Designing an antibody against a cubilin CUB domain

The target is a CUB domain of human cubilin, a receptor involved in vitamin B12 uptake. Its sequence is: CGGRVPGQSGVVESIGHPTLPYRDNLFCEWHLQGLSGHYLTISFEDFNLQNSSGCEKDFVEIWDNHTSGNILGRYCGNTIPDSIDTSSNTAVVRFVTDGSVTASGFRLRFESS

The binder is an antibody Fv, which starts as: VH: QVQLVQSGAEVKKPGSSVKVSCKASGGTFSNNYIHWVRQAPGQGLEYLGYILPIYDTANYNEKFKGRVTITADKSTSTAYMELSSLRSEDTAVYYCARSRIGGSLYDFDYWGQGTMVTVSS VL: DVVMTQSPLSLPVTLGQPASISCRSSQSLLLFNGDNRLYWFQQRPGQSPRRLIYKASNRASGVPDRFSGSGSGTDFTLKISRVEAEDVGVYYCMQGHKLPPTFGQGTKLEIK

Co-folded model of the target and the binder:
């Protein structure tokens, strides 16, 4: 799971979404790369993950540029997150799941703005 | 609570430069965007550019690229906008405004009080 | 650049009556997720701009509920259900979808 997602726009979703729940014990990173000279707007179309205090169990994180940079957001539960603008044309979507309890997963889209 | 406090009014001659400061308080400085917007007397608003201090990266409205430089000093929580080769058309009130990293880039939630820059011979 | 056009440019209103300001964009401000990158700012006399509405219809914190925003795509409206004396000032729409962000010409609201 994970990988490079280049282009003016693109889609990232959990494996099996929406038909099958996501699996336990995942660590996935998608490296988004939009058009040069643009920033990315990342929007969630669907979102349903195991809820937990501080999103310590199952979560999606959005990183600005790279995973040693700044976290733009960290999400769990079943509320669709607000859209996020990055500072540049690159971002990382990280999806982590623990050893139990899954849900229908997520689908997000990025676009170069 | 967040406040943006700008430097005082300036009177400049054509061909010179001006540097306006914007000091942030009441919140985190380094991970918020500081934008610059100007308003000529009796006119509307015009965007100049931003800086994101945590990355020390600036972005400019192409119309001002080459004349405007936006910088930040994280140790004093202060952003600066410098405009060079001043003309009478640059007479305006210059505002700084803030947006949060991780939100919408141009969602200006706080504004400074403005700095009047007058360019006259 | 995206052109933002406001009407009217001057809006005299009787206290307690409604006011409506139109804003049109030369390009769609609608994102794939249904959000519109359209903002409304209020500038009272002698003051800096203040955010009223973000994402076309969301009221900013501390803004009275007599202010509302609506519209999508290229056509947007700011409404004040009952104008009060403190509402005097200039109102600007702004698009935050494409670089550079651009503002409408402003609508000066006055009490007649």
């Amino acid at each position: 799971c994970g990988g490079r997602v280049p282009g003016q726009s693109g889609v990232v979703e959990s494996i099996g979404h929406p038909t099958l729940p996501y699996r336990d014990n995942l660590f996935c990173e998608w490296h988004l790369q939009g058009l040069s000279g643009h920033y990315l707007t990342i929007s969630f179309e669907d979102f349903n993950l195991q809820n937990s205090s501080g999103c310590e169990k199952d979560f999606v994180e959005i990183w600005d540029n790279h995973t040693s940079g700044n976290i733009l957001g960290r999400y769990c539960g079943n509320t669709i997150p607000d859209s996020i603008d990055t500072s540049s044309n690159t971002a990382v979507v990280r999806f982590v799941t623990d050893g139990s309890v899954t849900a229908s997963g997520f689908r997000l889209r990025f676009e170069s703005s | 609570q967040v406040q943006l406090v700008q430097s005082g009014a300036e009177v400049k001659k054509p061909g010179s430069s001006v540097k306006v400061s914007c000091k942030a308080s009441g919140g985190t400085f380094s991970n918020n965007y500081i934008h610059w917007v100007r308003q000529a007397p009796g006119q509307g608003l015009e965007y100049l550019g931003y800086i994101l201090p945590i990355y020390d990266t600036a972005n400019y409205n192409e119309k001002f690229k080459g004349r405007v430089t936006i910088t930040a000093d994280k140790s004093t929580s202060t952003a600066y906008m410098e405009l060079s080769s001043l003309r009478s058309e640059d007479t305006a009130v210059y505002y700084c405004a803030r947006s949060r990293i991780g939100g919408s880039l141009y969602d200006f939630d706080y504004w400074g009080q403005g700095t009047m820059v007058t360019v006259s011979s | 650049d995206v052109v933002m056009t406001q009407s009217p440019l001057s809006l005299p209103v009787t206290l307690g009556q409604p006011a409506s300001i139109s804003c049109r964009s030369s390009q769609s401000l609608l994102l794939f997720n249904g959000d519109n990158r359209l903002y409304w700012f209020q500038q009272r006399p002698g003051q800096s701009p203040r955010r009223l509405i973000y994402k076309a219809s969301n009221r900013a914190s501390g803004v009275p509920d007599r202010f509302s925003g609506s519209g999508s795509g290229t056509d947007f409206t700011l409404k004040i259900s009952r104008v009060e004396a403190e509402d005097v000032g200039v109102y600007y729409c702004m698009q935050g979808h494409k670089l550079p962000p651009t503002f409408g010409q402003g609508t000066k609201l006055e009490i007649k």

The site spans target strand residues S9, Y39, T41, S43, D64, L72 and E111, and loop residues N65, N70 and S83 through S88. Numbering is sequential along each chain, rather than by an antibody scheme. All structures and outcomes here are computed predictions, not measurements. Each round mutates the best design so far, called the template.

In round 1, what comes of heavy-chain Y55->N and G103->Y? Y55 hydrogen-bonds to target D64 and N70 and rests against D64 and S87, while G103 shares a backbone hydrogen bond with target D85.

Result: Greatly impaired binding is predicted. No reliable pose emerges. Losing the tyrosine's reach or crowding the glycine's position could each be responsible.

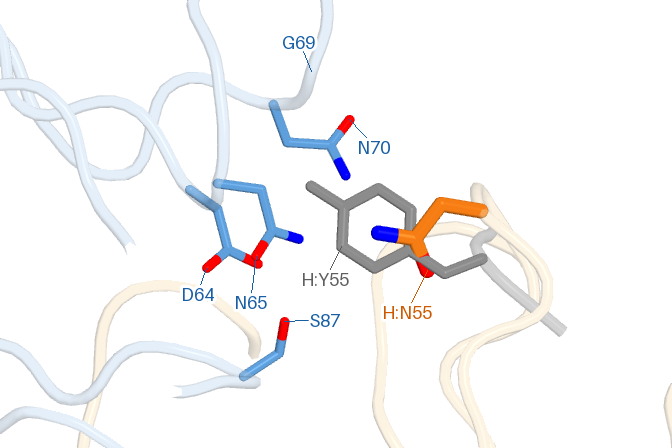
Heavy-chain Y55->N near target D64, N70 and S87, with the old side chain gray, the new one orange and target residues blue. Here and below, any dashes link polar atoms that lie close in one sampled model; the description keeps to bonds found in a majority of the models.

How would the binder fare in round 2 with light-chain R37->N and K55->T? R37 forms a salt bridge with target D85 and a hydrogen bond with S83, while K55 grazes target D82.

Result: It is expected to do far worse than the template. Its placement becomes uncertain, plausibly because two positive charges facing target aspartates are gone.

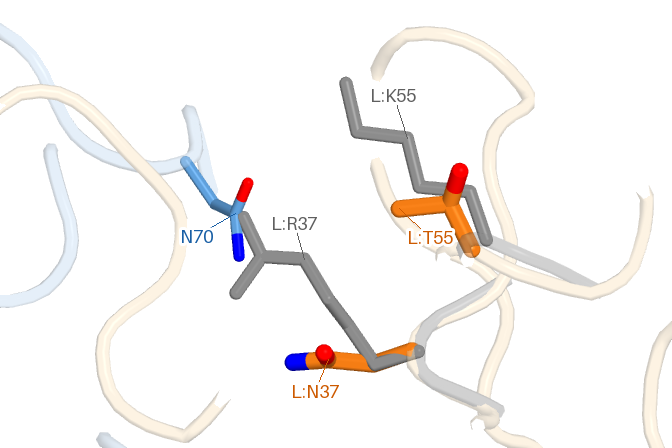
Light-chain R37->N and K55->T with target N70, the old binder overlaid on the new pose.

Would round 3's heavy-chain Y55->L and light-chain K55->I alter binding? The tyrosine bonds to target D64 and N70, and the lysine only brushes target D82.

Result: Yes, modelled binding is much weaker. There is no dependable pose. Leucine cannot supply tyrosine's side-chain hydrogen bonds, though the lost lysine may also matter.

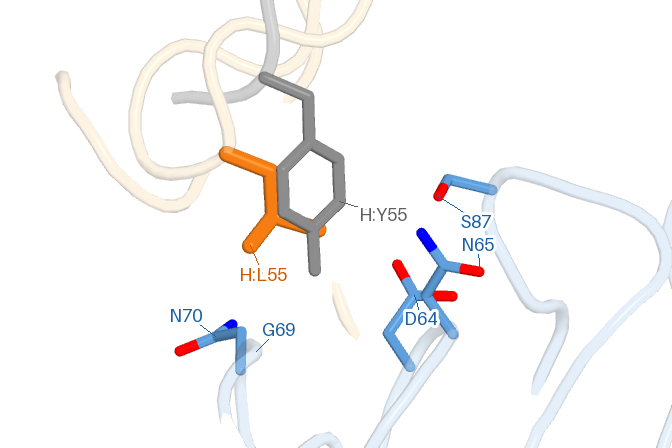
Heavy-chain Y55->L near target D64, N70 and S87.

What is the outcome of light-chain G96->V in round 4? This CDR-L3 glycine lightly touches target Y39.

Result: Predicted binding is about unchanged, and the template stays. The V96 backbone hydrogen-bonds to target Y39, and light-chain R37 swaps its bond to target S83 for one to Y39. These and other shifts seem to cancel out.

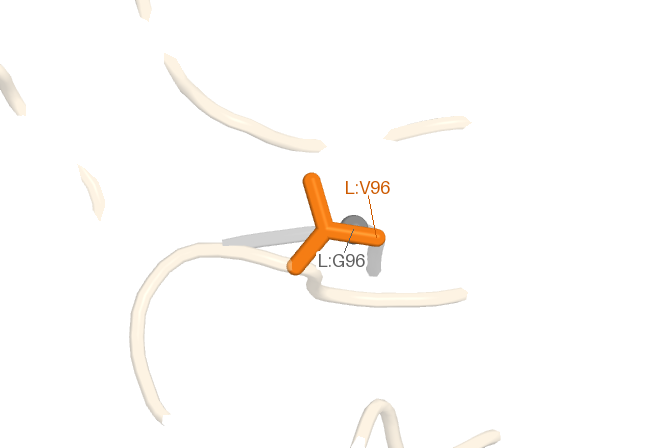
Light-chain G96->V, with no target residue close enough to draw.

Were the binder to carry heavy-chain G103->N and light-chain R37->I in round 5, how would it compare? Both old residues hold target D85, the glycine by its backbone and the arginine by its charge.

Result: It is predicted to fall far below the template. No clear binding position is found. Isoleucine cannot form the salt bridge, a likely cause, although the mutations are not separated.

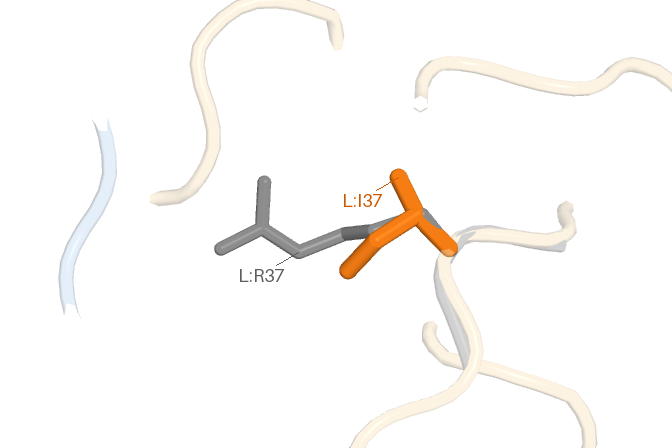
Light-chain R37->I, the old binder overlaid on the new pose.

Do heavy-chain G103->D and light-chain F32->L make a difference in round 6? G103 bonds to the target D85 backbone, and F32 lies against target E45 and R109.

Result: No, computed binding is essentially the same, and neither is kept. D103 preserves the backbone bond, which suggests glycine is not essential there. L32 meets target E111 through packing and a backbone hydrogen bond.

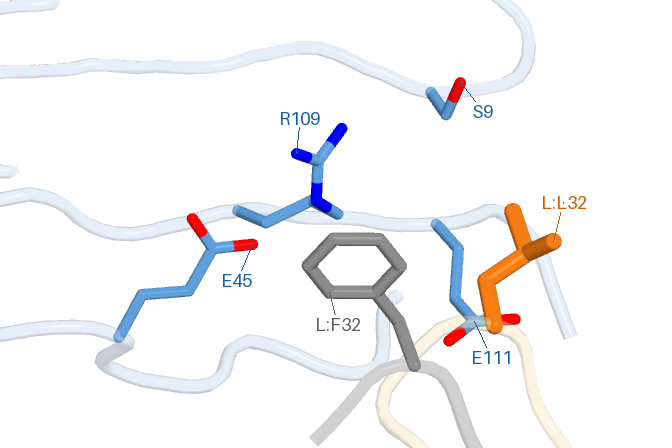
Light-chain F32->L near target S9, E45, R109 and E111.

What follows from heavy-chain G103->Y and light-chain R37->S in round 7? Both old residues engage target D85, and R37 also bonds to target S83.

Result: Severely impaired binding is predicted. The pose is unresolved. Serine is short and uncharged, so it probably cannot replace arginine, and the bulky tyrosine may add strain.

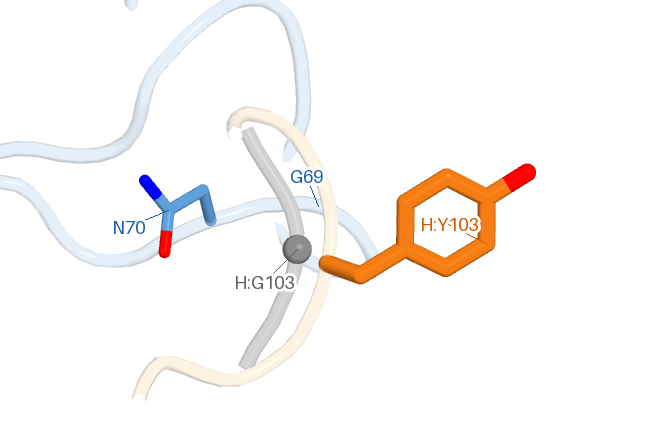
Heavy-chain G103->Y with target G69 and N70, the old binder overlaid on the new pose.

How would heavy-chain D56->G with light-chain F32->I fare in round 8? D56 has no lasting target contact, while F32 leans on target E45 and R109.

Result: The pair is expected to be on par with the template, which stays. G56 makes no steady contact either. I32 keeps target R109 and adds packing and a backbone bond to E111, so an aromatic ring seems dispensable here.

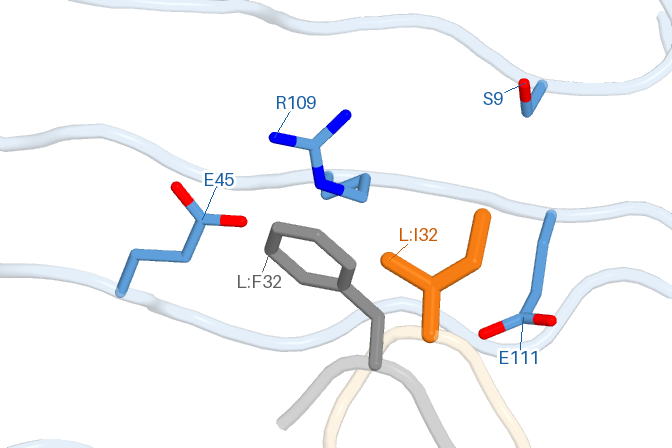
Light-chain F32->I near target S9, E45, R109 and E111.

Would heavy-chain L52->S and I101->H change binding in round 9? L52 skims target S87, and I101, in CDR-H3, sits against target L72.

Result: Probably, with the prediction leaning weaker. H101 still reaches L72, but S52 has no stable contact and heavy-chain Y55 loses its bonds to target N70. More polar side chains may suit this patch less well.

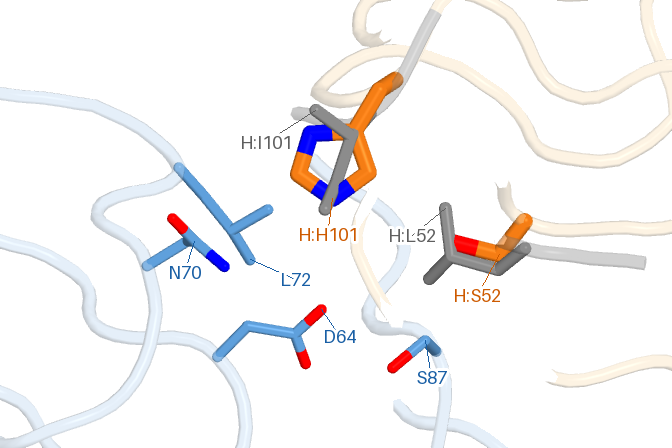
Heavy-chain I101->H and L52->S near target D64, N70, L72 and S87.

What does light-chain D35->T do in round 10? This CDR-L1 aspartate makes only glancing contact with target S83.

Result: Modelled binding is greatly impaired. No trustworthy pose remains, which so faint a contact does not explain. The aspartate may help shape the loop carrying light-chain R37.

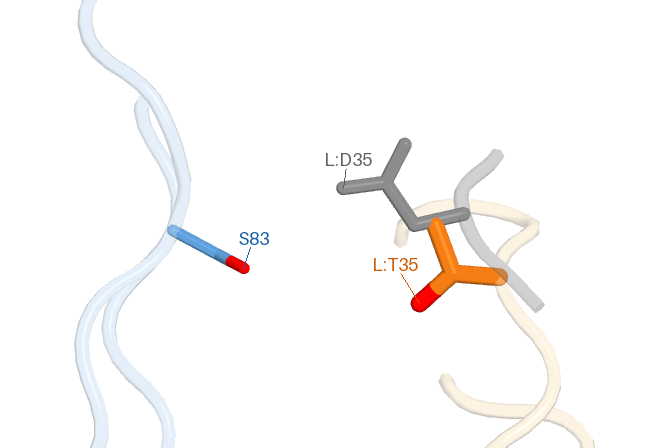
Light-chain D35->T near target S83.

With heavy-chain I101->N and light-chain D35->L in round 11, how would the binder compare? I101 rests on target L72, and D35 just reaches target S83.

Result: It is predicted to be far worse than the template. It cannot be placed with confidence. Replacing D35 alone is enough for a large loss in round 10, so the asparagine's share is unclear.

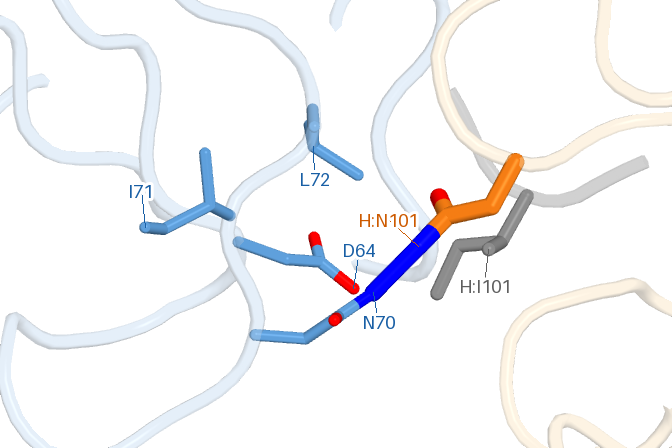
Heavy-chain I101->N near target D64, N70, I71 and L72.

Would round 12's heavy-chain L105->R and light-chain H97->K affect binding? L105 lies against target Y39 and D85 and bonds to D85 through its backbone. H97 grazes target Y39 and S113.

Result: Yes, predicted binding is much stronger, and both mutations enter the template. R105 keeps leucine's contacts and adds hydrogen bonds to the backbone of target T86 and S87, while K97 only brushes Y39. Arginine's long reach and hydrogen-bond donors offer a plausible explanation, though this round cannot divide the credit.

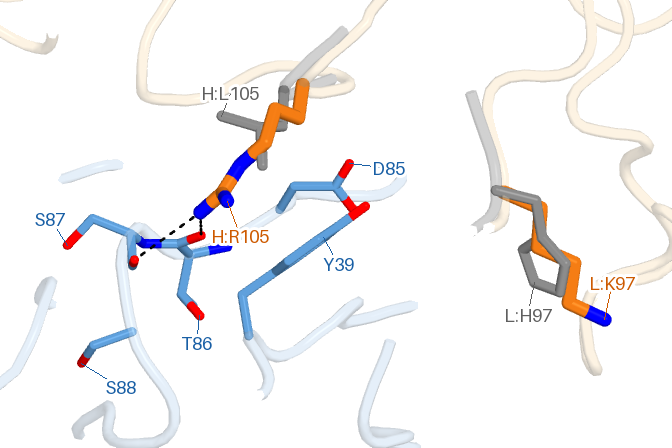
Heavy-chain L105->R and light-chain H97->K near target Y39, D85, T86 and S87.

What comes of light-chain F32->D and R37->N in round 13? F32 now contacts target R109 and E111, while R37 holds target S83 and D85.

Result: Sharply impaired binding is predicted. No convincing pose is found. An aspartate may repel target E111, and asparagine gives up the salt bridge to D85.

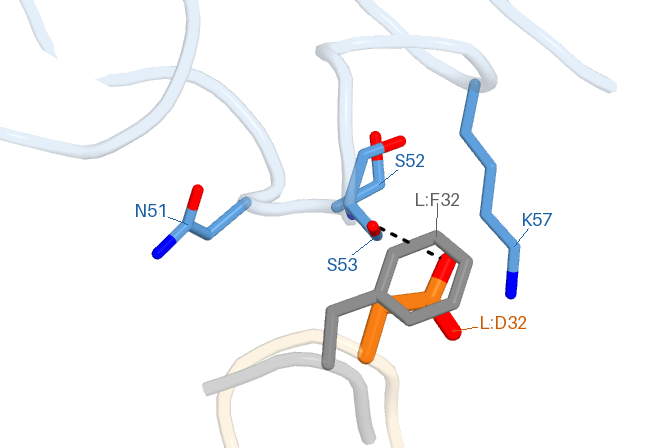
Light-chain F32->D with target N51, S52, S53 and K57, the old binder overlaid on the new pose.

How would heavy-chain Y33->S and light-chain R37->T fare in round 14? Y33 lightly touches target T86 and S87, and R37 bonds to target S83 and D85.

Result: They are expected to do far worse than the template. The pose is uncertain, as in every variant lacking R37. That pattern implicates the salt bridge, although R37 is never mutated alone.

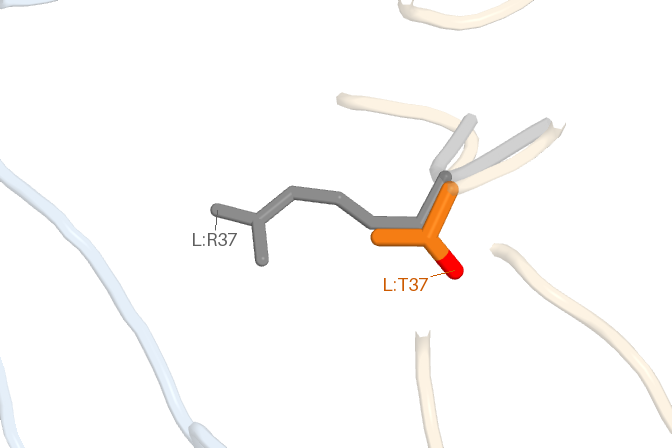
Light-chain R37->T, the old binder overlaid on the new pose.

Does heavy-chain R105->F change binding in round 15? The arginine contacts target Y39 and D85 and bonds to the backbone of T86 and S87.

Result: Yes, computed binding is weaker. F105 retains the Y39 and D85 contacts but loses the bonds to T86 and S87. This suggests that arginine's polar tip adds something packing alone cannot.

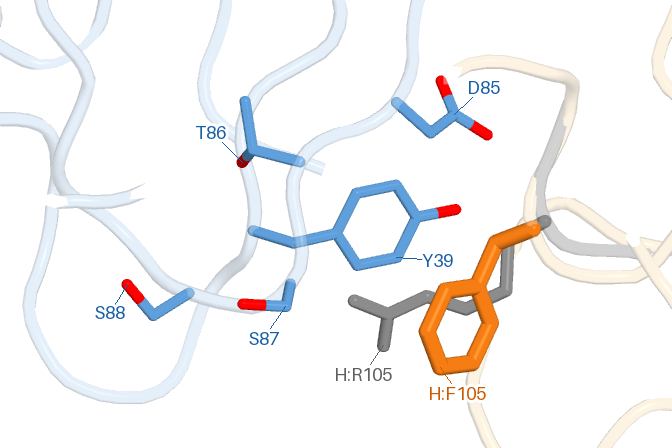
Heavy-chain R105->F near target Y39, D85, T86 and S87.

What is the outcome of heavy-chain I101->F in round 16? The isoleucine nestles against target L72.

Result: Improved binding is predicted, and the mutation joins the template. F101 keeps L72 and also reaches target D64 and N70, probably because its larger ring covers more of the surface.

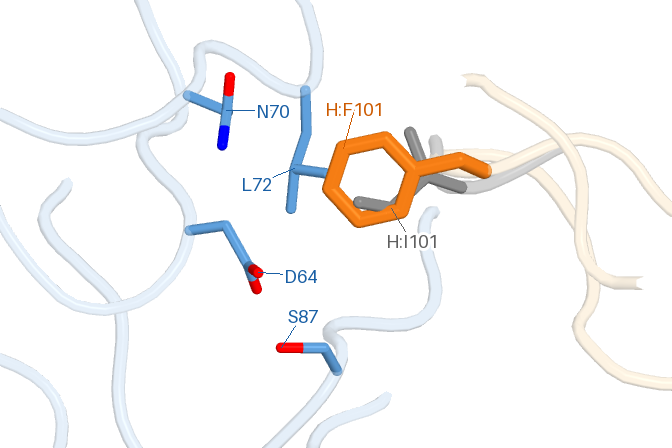
Heavy-chain I101->F near target D64, N70, L72 and S87.

Were the binder to carry heavy-chain F101->L and light-chain L99->F in round 17, how would it fare? F101 covers target D64, N70 and L72, while L99 has no steady target contact.

Result: It is predicted to do slightly better, and becomes the template. L101 meets target L72 and S87, and heavy-chain G102 gains a backbone bond with target D85, though a salt bridge from light-chain K55 to target D82 is lost. Leucine may let its loop settle closer, but F99, still without steady contact, could act indirectly.

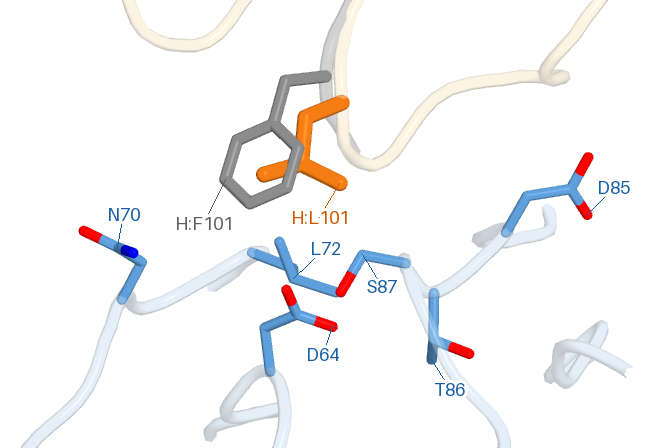
Heavy-chain F101->L near target D64, N70, L72, D85 and S87.

Would light-chain F32->I make a difference in round 18? F32 now rests on target S9 and E111, with a backbone bond to E111.

Result: No, predicted binding is essentially the same, and the template stays. I32 keeps both kinds of contact with E111, again suggesting that another hydrophobic side chain can serve.

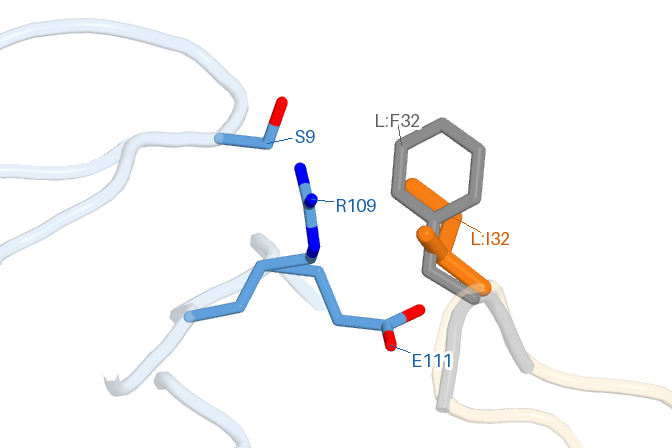
Light-chain F32->I near target S9, R109 and E111.

What follows from heavy-chain L101->R and light-chain F32->Y in round 19? L101 touches target L72 and S87, and F32 touches target S9 and E111.

Result: Greatly impaired binding is predicted. R101 forms a salt bridge with target D64 and lies against N70 and L72, while Y32 contacts target R109 and E111. Heavy-chain G102 loses its bond to target D85. The contacts alone do not explain so large a drop, but burying a charge beside L72 may be costly.

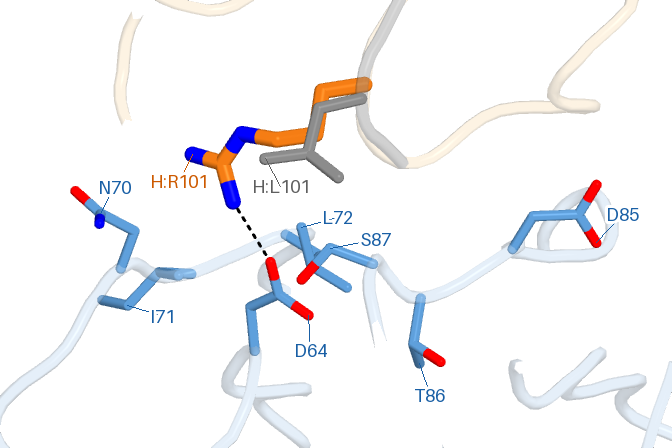
Heavy-chain L101->R near target D64, N70, L72 and D85.

The best design overall comes from round 17 and is predicted to bind far better than the start. It carries heavy-chain I101->L and L105->R with light-chain H97->K and L99->F: VH: QVQLVQSGAEVKKPGSSVKVSCKASGGTFSNNYIHWVRQAPGQGLEYLGYILPIYDTANYNEKFKGRVTITADKSTSTAYMELSSLRSEDTAVYYCARSRLGGSRYDFDYWGQGTMVTVSS VL: DVVMTQSPLSLPVTLGQPASISCRSSQSLLLFNGDNRLYWFQQRPGQSPRRLIYKASNRASGVPDRFSGSGSGTDFTLKISRVEAEDVGVYYCMQGKKFPPTFGQGTKLEIK

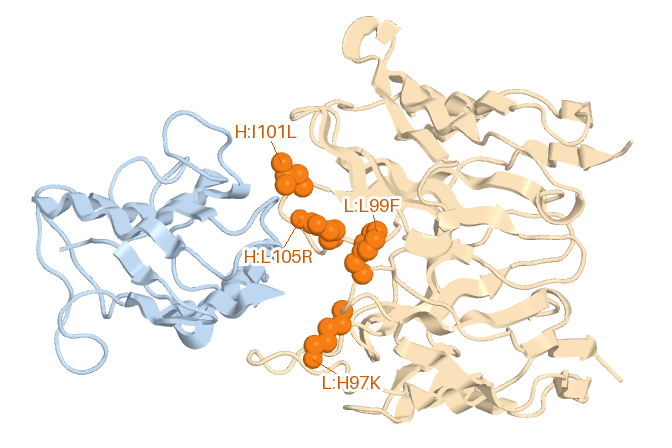
The final complex, with the target pale blue, the binder pale orange and the side chains that differ from the start as orange spheres.

What does this target want from a binder? The predictions favor a hold on the target loop from D85 to S87. Light-chain R37 supplies a positive charge for D85, heavy-chain G102 and G103 pair with its backbone, and arginine at heavy-chain 105 bonds to the T86 and S87 backbone while resting on target Y39. Nearby, they favor tyrosine at heavy-chain 55 for target D64 and N70, and a hydrophobic side chain such as leucine or phenylalanine at heavy-chain 101 for target L72. Light-chain 32 accepts phenylalanine, leucine or isoleucine against target E111.

The predictions disfavor replacing light-chain D35, despite its faint contact, or trading heavy-chain R105 for phenylalanine. On the evidence of paired mutations only, they also disfavor removing light-chain R37 or heavy-chain Y55, and placing a polar or charged residue at heavy-chain 101.